Designing a nanobody against a Limosilactobacillus fermentum carboxymuconolactone decarboxylase-like protein

The surface this nanobody covers is a helical face of a carboxymuconolactone decarboxylase-like domain-containing protein from Limosilactobacillus fermentum, where aromatic side chains lie beside charged and polar ones. All structures and binding outcomes here come from computation, not measurement.

Target sequence: MRDRSFLTVTALITKGAFEQLPYHMQTAKANGITKEEIAEMITQLAFYVGWPNAWSAFNIAKEVWGD

Starting nanobody: QVQLVESGGGLVQAGGSLRLSCAASGFTSSIIATWWYRQAPGKEREWVAAIETKYGNAWYADSVKGRFTISRDNAKNTVYLQMNSLKPEDTAVYYCNVLRLDSNFDGYQYWGQGTQVTVSA

This is the structural model for those sequences.
Amino acid sequence: MRDRSFLTVTALITKGAFEQLPYHMQTAKANGITKEEIAEMITQLAFYVGWPNAWSAFNIAKEVWGD
Amino acid sequence: QVQLVESGGGLVQAGGSLRLSCAASGFTSSIIATWWYRQAPGKEREWVAAIETKYGNAWYADSVKGRFTISRDNAKNTVYLQMNSLKPEDTAVYYCNVLRLDSNFDGYQYWGQGTQVTVSA
């Protein structure tokens, strides 16, 4: 389930599907993906999908993993 | 804050080599990426190379691929740009840029003052 959550979130960030992203990030957190792991994944993706999409993803992750 | 000091620039003949350094101090443990950019007189600043901090993966602009190598010494919080087979068109002010990401996913960018590289024919 963790691996599927990483794949789904990656695909959504890549295509810019940010309307769907919060629900899948909530699922990823529930499957045990940590704040640090999602930050690292988004960082690695940024070099391939572009930093604008990565920043949108960071902002959504902040809502999901943040206080 | 992060402070950056570039060094290693200078005058070199075509075909020569230089190694640039970007030494970071301050909140360096949360730096996640570093870039080198360059800007020649009358031209726009252009990206040269990037390195991500965790695994050391690196990316290069086509114009420098095979000639330049970016690397990081995590113990010294220093990023290097090894520039080999230098050409006159590599003449520019070289800038390092770092991205710090804090625990709230807020990003902070920092720029060095730049170091001049001049490649004579």

Numbering runs sequentially along each chain, with no antibody scheme. At the start, the binder's CDR1 lies against target Thr43, Phe47 and Trp51, and CDR2 covers target Glu40, Gln44, Phe47 and Tyr48. CDR3 reaches from target Trp51 and Trp55 to the region around Lys35, Phe58 and Lys62. Each candidate is made from, and compared with, the best design so far, called the template.

Candidate 1, Ile32Leu/Glu52His/Asp106Asn, is predicted to improve binding. In CDR1, Leu32 keeps the isoleucine's contact with target Thr43 and adds Ala39 and Glu40. In CDR2, His52 trades a hydrogen bond to target Gln44 for one to the Glu40 backbone, while binder Asn57 now bonds to Gln44. In CDR3, Asn106 holds target Lys62 by a hydrogen bond in place of a salt bridge. Removing an acid near target Glu40 may help, but the three effects cannot be separated. This becomes the template.

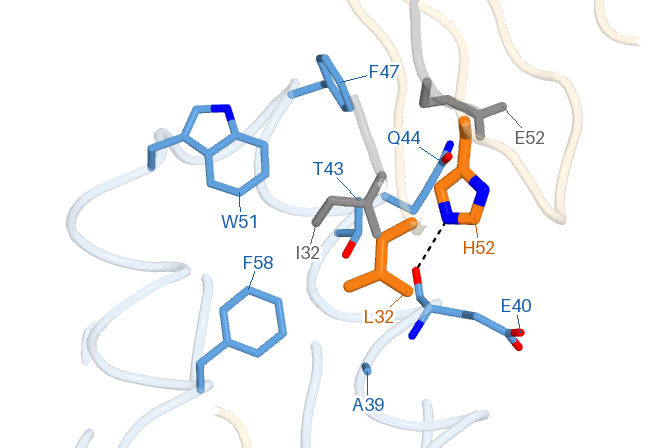
Glu52His and Ile32Leu, with old side chains gray, new ones orange, and target residues including Ala39, Glu40, Thr43 and Gln44 blue. The close-ups each come from a single predicted structure, whose polar contacts are dashed; the text goes by what most predictions agree on, which may be fewer bonds.

Candidate 2, Asn104Gly, gives a predicted loss. Asn104 in CDR3 only grazes target Lys62, Gly66 and Asp67, and glycine is similarly distant from Lys35 and Lys62. Elsewhere, binder Asn57 loses its hydrogen bond to target Gln44. A more flexible loop might be responsible, but the local contacts explain little. Asn104 stays.

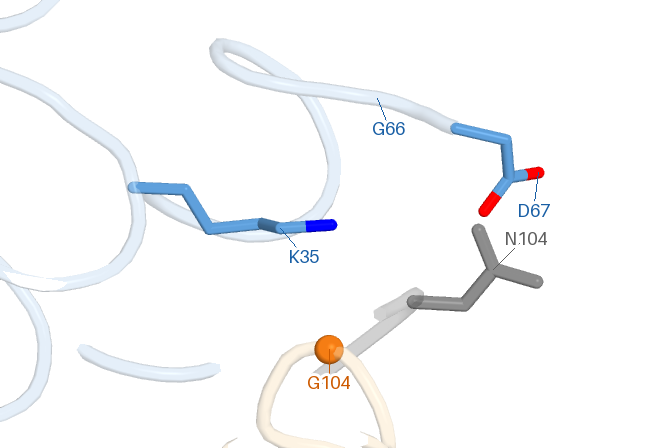
Asn104Gly near target Lys35, Gly66 and Asp67.

With His52Leu, candidate 3 is predicted to bind far more weakly. His52 rests against target Glu40, Thr43 and Gln44 and hydrogen-bonds to the Glu40 backbone, which a leucine side chain cannot do. The variant has no reliable modelled position, so the need for a polar group here is an inference. The template keeps histidine.

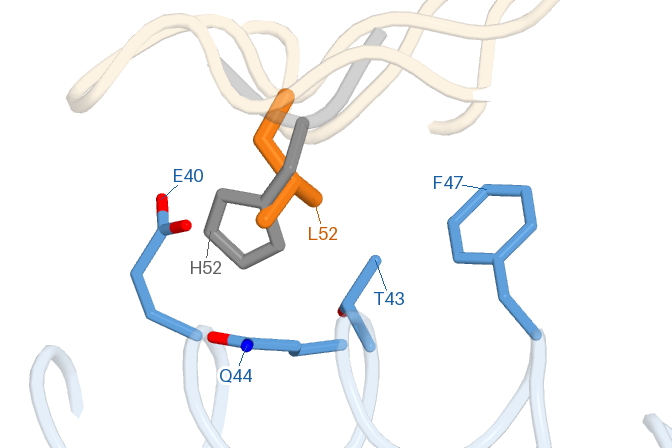
His52Leu with target Glu40, Thr43, Gln44 and Phe47.

Candidate 4 carries Asn57Asp, and the modelled interface improves. Both versions of this CDR2 residue hydrogen-bond to target Gln44, but a carboxylate may be the stronger acceptor for the glutamine's amide. Binder Leu32 also gains contact with target Phe58, which could contribute. Asp57 joins the template.

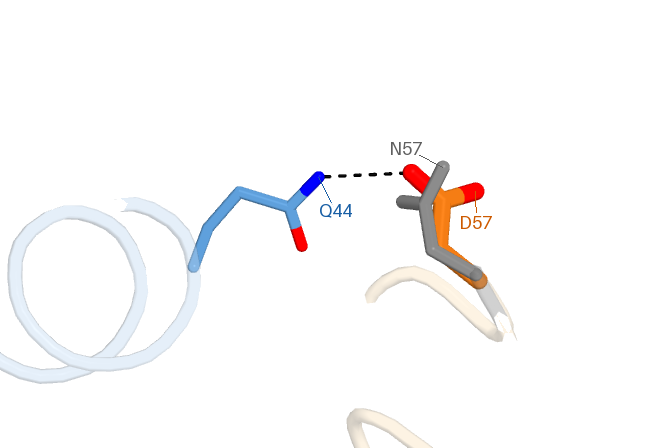
Asn57Asp beside target Gln44.

Candidate 5, Asn104His, is far inferior by the score. Where asparagine only brushes the target, histidine lies against target Asp67 and hydrogen-bonds to it, and binder Lys54 gains a salt bridge to target Glu40. These contacts do not explain the result, and they show why added interactions alone are a poor guide. The edit is dropped.

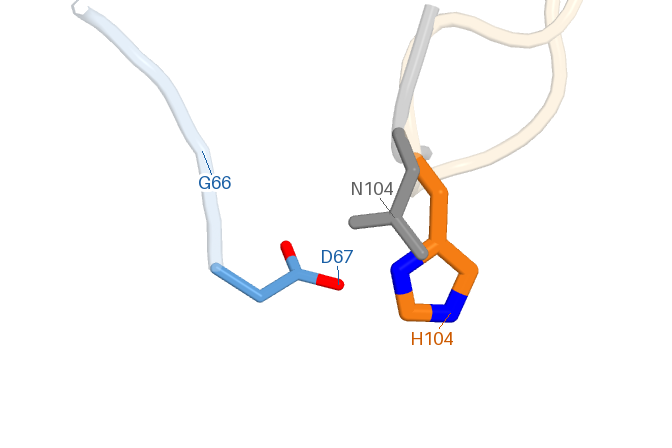
Asn104His near target Gly66 and Asp67.

Trp59Val, in candidate 6, brings a large predicted loss. Trp59 in CDR2 spreads over target Gln44, Phe47 and Tyr48 and hydrogen-bonds to Tyr48. Valine still touches the two aromatic residues but gives up Gln44 and the hydrogen bond, so the indole's breadth and polar NH probably both count. Binder Lys54 again pairs with target Glu40, without making up the difference. Trp59 is retained.

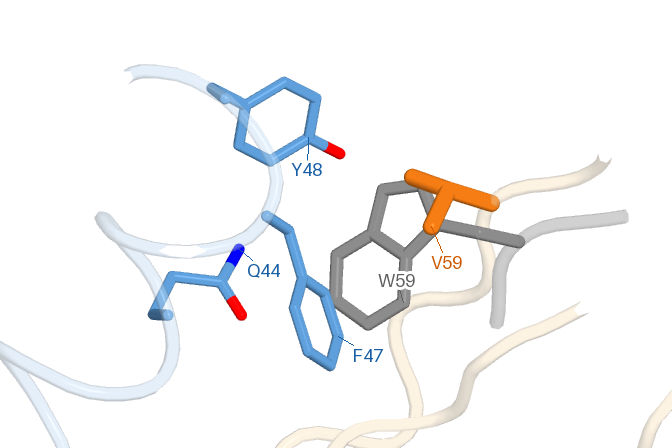
Trp59Val against target Gln44, Phe47 and Tyr48.

Candidate 7, Tyr55Thr, is predicted to impair binding severely. The binder's Tyr55, in CDR2, lies along target Glu40, Met41 and Gln44, whereas threonine scarcely reaches Gln44. A ring can pack against the carbon stems of polar side chains, and threonine seems too short to do so here. The salt bridge from binder Lys54 to target Glu40 appears in this model too. The template is unchanged.

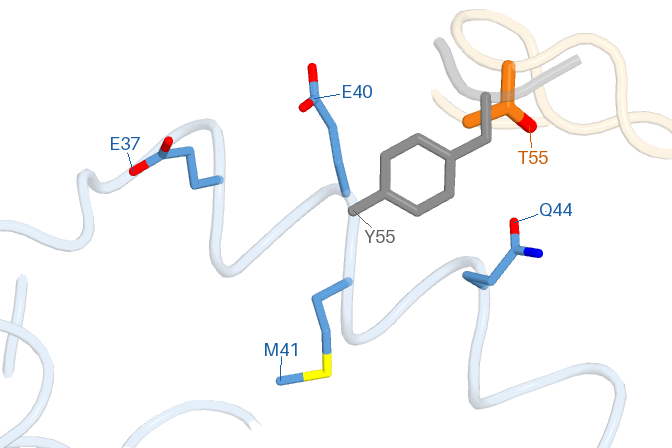
Tyr55Thr with target Glu37, Glu40, Met41 and Gln44.

Candidate 8, Gly107Leu, is predicted to bind more tightly. Gly107 in CDR3 hardly meets target Trp55, while leucine settles against both Trp55 and Phe58, plausibly burying aromatic surface that was left open. Binder Leu101 shifts from target Phe58 to Ala39, binder Asn104 gains a backbone hydrogen bond with target Lys62, and binder Ala33 loses contact with target Phe47. Leu107 is carried forward.

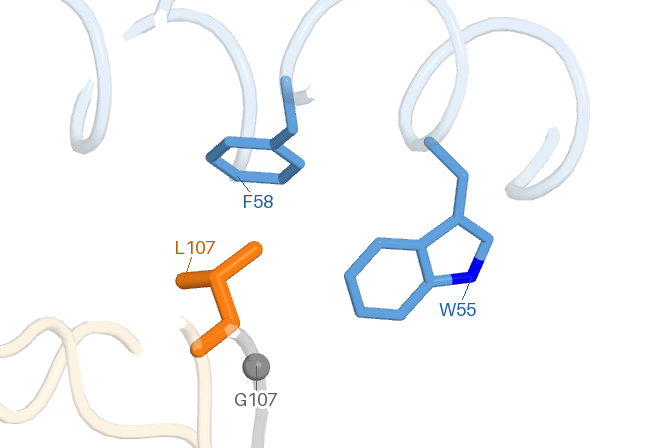
Gly107Leu beside target Trp55 and Phe58.

With Tyr55Pro in candidate 9, the modelled interface deteriorates sharply. The template's tyrosine contacts target Glu40 and Gln44, and the proline variant cannot be placed with confidence. As with threonine, losing the aromatic ring is a likely cause, and proline may also distort the CDR2 backbone. Tyrosine remains.

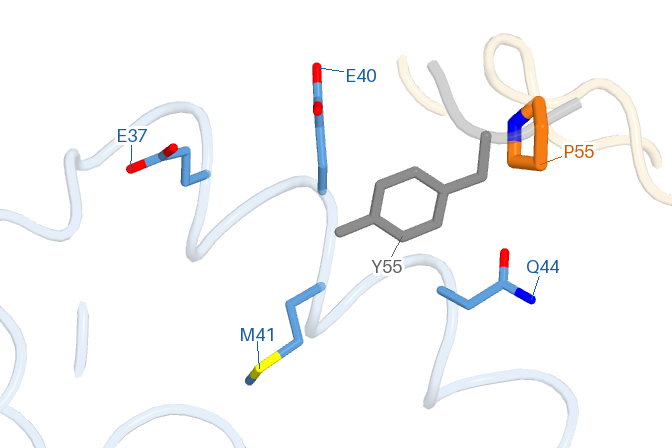
Tyr55Pro with target Glu37, Glu40, Met41 and Gln44.

Candidate 10, Lys54Gln/Leu99Gly/Leu107Phe, gives a large predicted loss. In the template, Lys54 touches target Glu40, Leu99 in CDR3 covers target Trp51 and Trp55, and Leu107 covers target Trp55 and Phe58. No dependable arrangement emerges for the variant. Stripping the side chain from position 99 could leave a gap over the tryptophans, but no single edit can be blamed, and none is kept.

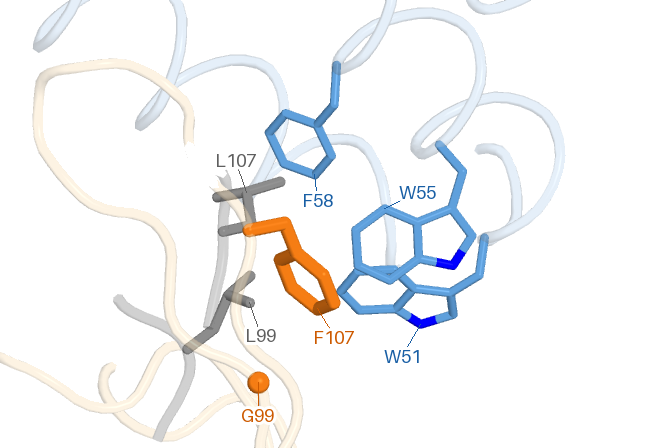
Leu107Phe and Leu99Gly with target Trp51, Trp55 and Phe58.

Candidate 11, Ser103Gly, leaves predicted binding about the same. This CDR3 position makes a backbone hydrogen bond with target Lys35 whichever residue is present, suggesting that the serine side chain adds little. The template keeps serine.

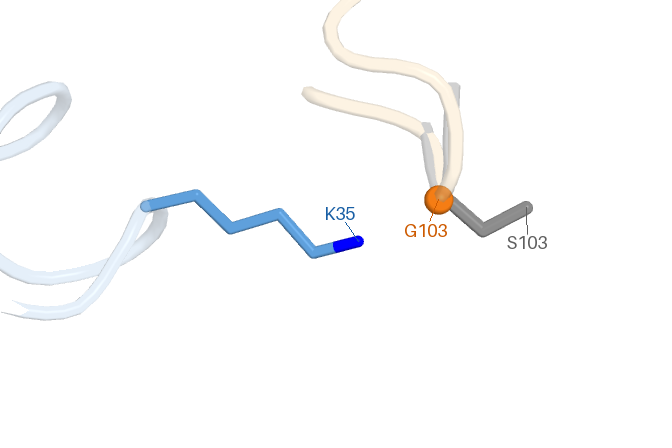
Ser103Gly next to target Lys35.

Leu107Ile makes candidate 12 roughly level with the template by the score. Isoleucine covers target Trp55 and Phe58 as leucine does, and binder Leu101 picks up target Glu36. The aromatic patch appears to accept either branching pattern in an aliphatic side chain of this size. Leu107 stays.

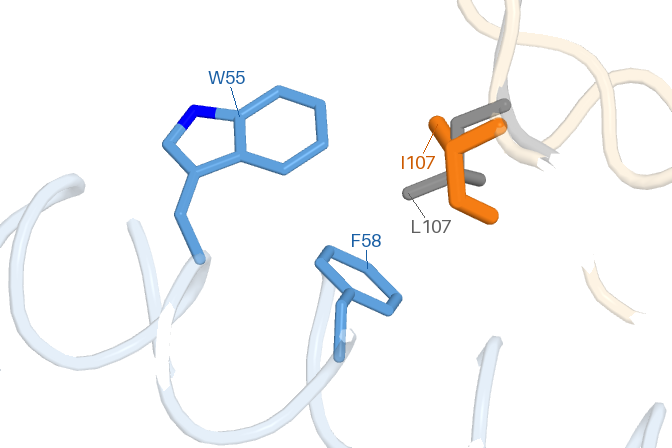
Leu107Ile beside target Trp55 and Phe58.

Candidate 13, Leu101His, is predicted to bind much more weakly. Leu101 in CDR3 sits on target Ala39, which histidine only skims. Binder Phe105 also loses target Trp65, although binder Ala33 regains target Phe47. A polar ring may fit this small nonpolar spot poorly and unsettle the neighbouring loop. The edit is set aside.

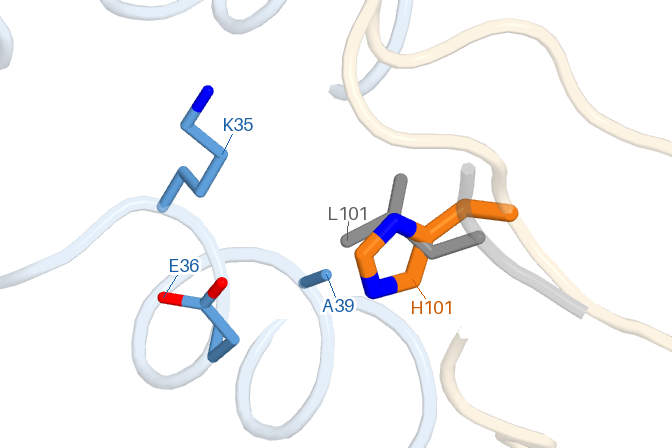
Leu101His near target Lys35, Glu36 and Ala39.

In candidate 14, Phe105Leu is predicted to impair binding greatly. Phe105 in CDR3 nestles among target Lys35, Ile38, Ala39, Phe58, Ala61, Lys62 and Trp65. Leucine retains only Lys35, Lys62 and Trp65, and the backbone hydrogen bond between binder Asn104 and target Lys62 disappears. Hydrophobicity alone seems insufficient for a pocket that suits the longer, flat ring. Phe105 is kept.

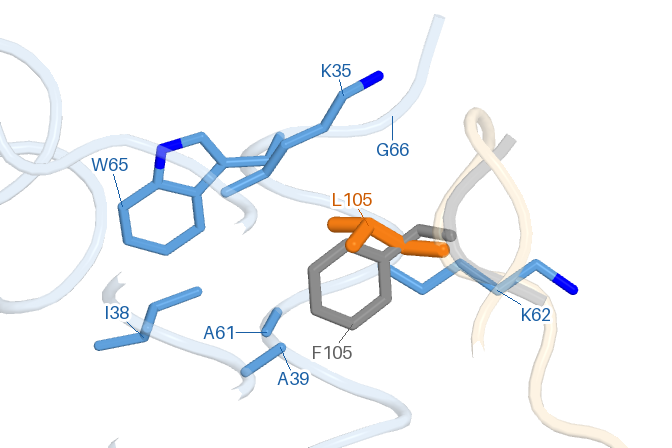
Phe105Leu among target residues including Lys35, Ile38, Ala61, Lys62 and Trp65.

Candidate 15, Trp59Ile, is far inferior by the score. Isoleucine holds only target Phe47, losing Gln44 and Tyr48 along with the hydrogen bond. Nearby packing rearranges: binder Ala33 and His52 gain aromatic contacts, but binder Leu32 leaves target Ala39 and Glu40, and binder Trp35 leaves target Phe47. Together with valine, this suggests that a smaller branched side chain cannot replace the indole, which stays.

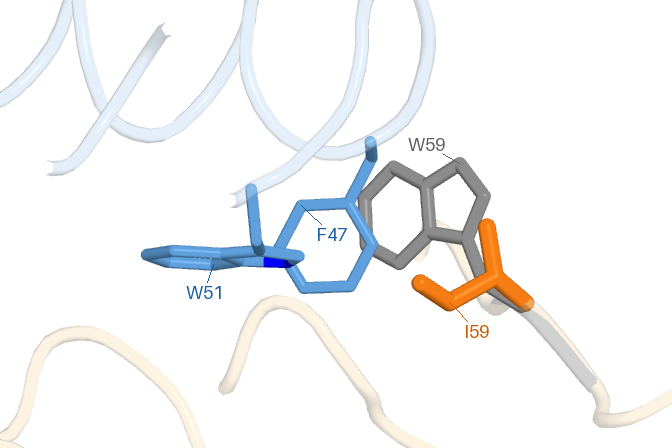
Trp59Ile with target Phe47 and Trp51, the old binder superimposed on the new pose.

Candidate 16, Ala33Thr, makes no clear difference to predicted binding. Ala33 in CDR1 is at the edge of contact with target Thr43, while threonine meets Thr43, Phe47 and Trp51. There is evidently room for it, though the contacts do not explain why the extra packing earns nothing. Alanine remains in the template.

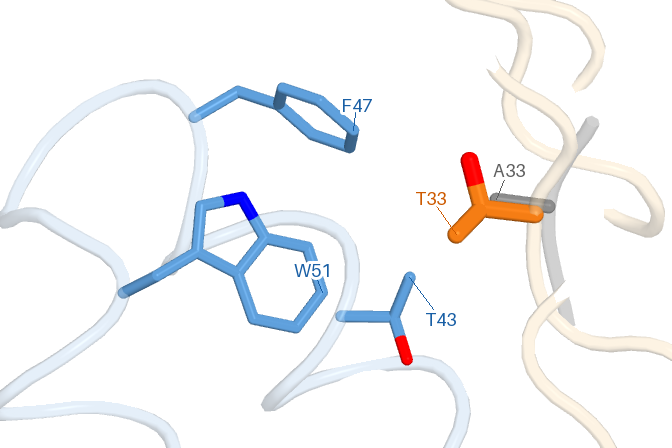
Ala33Thr with target Thr43, Phe47 and Trp51.

Leu99Phe, candidate 17, produces a large predicted loss. Both side chains lie against target Trp51 and Trp55, so the contacts offer no explanation. Perhaps the larger, stiffer ring crowds a space that leucine already fills. Leu99 is retained.

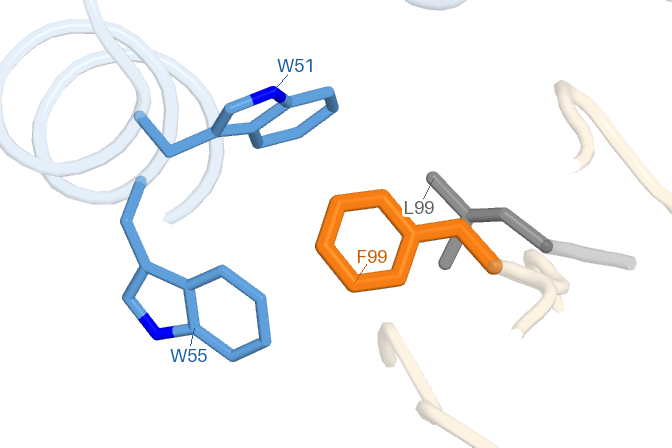
Leu99Phe against target Trp51 and Trp55.

Candidate 18 combines Trp35Leu/Lys54Tyr/Phe105Gln and is predicted to bind far more weakly. In the template, Trp35 in CDR1 contacts target Phe47 and Trp51, Lys54 contacts target Glu40, and Phe105 fills its pocket. The variant's placement is too uncertain to read new contacts. Losing Phe105 is a reasonable suspect given the leucine result there, but the other edits may contribute. All three are discarded.

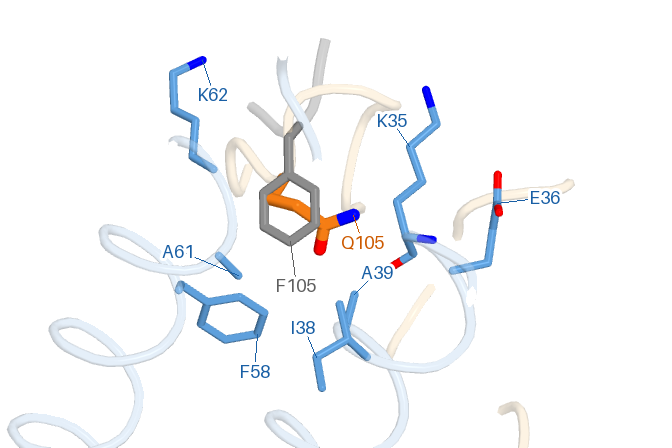
Phe105Gln near target Lys35, Ile38, Phe58 and Lys62, the variant superimposed on the earlier design's pose.

For candidate 19, Leu32His/Asp57Leu/Asn106Asp, the modelled interface deteriorates greatly. No trustworthy pose results, so any explanation rests on the template. Histidine brings polarity to where Leu32 meets target Ala39, Glu40, Thr43 and Phe58, and Leu57 cannot supply a side-chain hydrogen bond to target Gln44. Asp106 restores the starting residue beside target Lys62. The effects are not separable, and the template stands.

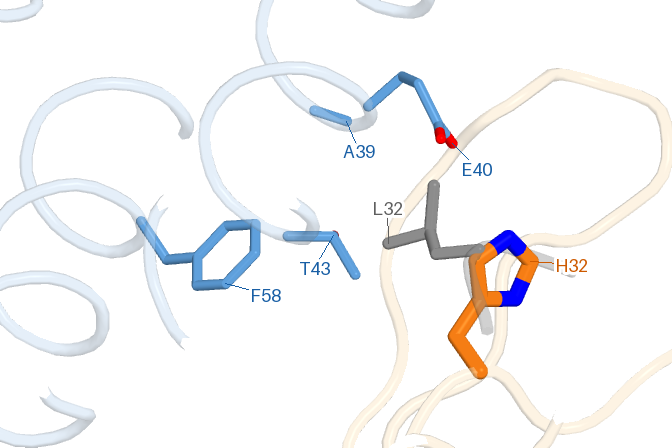
Leu32His with target Ala39, Glu40, Thr43 and Phe58.

The best design overall is candidate 8, which carries Ile32Leu/Glu52His/Asn57Asp/Asp106Asn/Gly107Leu. It is far superior to the start by the score, and its interface is modelled with confidence.

Final nanobody: QVQLVESGGGLVQAGGSLRLSCAASGFTSSILATWWYRQAPGKEREWVAAIHTKYGDAWYADSVKGRFTISRDNAKNTVYLQMNSLKPEDTAVYYCNVLRLDSNFNLYQYWGQGTQVTVSA

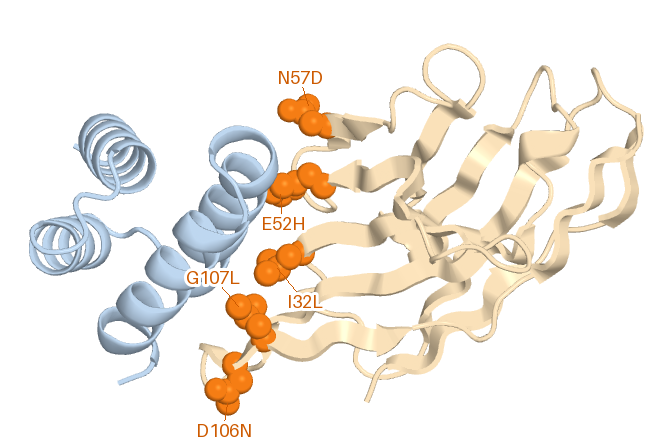
The whole final complex, with the target pale blue, the binder pale orange and side chains that differ from the start as orange spheres.

On the nonpolar parts of this target, the predictions favor closely fitted side chains. Binder Phe105 fills the pocket lined by target Ile38, Phe58 and Ala61, and binder Trp59 spans target Phe47 and Tyr48 while supplying a hydrogen bond. Leucine is favored at binder position 99, over target Trp51 and Trp55, and at 101, against target Ala39. Either leucine or isoleucine serves at 107, over target Trp55 and Phe58.

Around target Glu40 and Gln44, the predictions favor a hydrogen-bonding histidine at binder position 52, a tyrosine ring at 55 and an aspartate acceptor at 57. Binder Leu32 and Asn106 belong to the favored design, though neither is tested alone, and Ala33Thr and Ser103Gly are tolerated. The predictions argue against shrinking the binder's aromatics at 55, 59 and 105, putting leucine at 52, phenylalanine at 99 or histidine at 101, and exchanging Asn104 for glycine or histidine.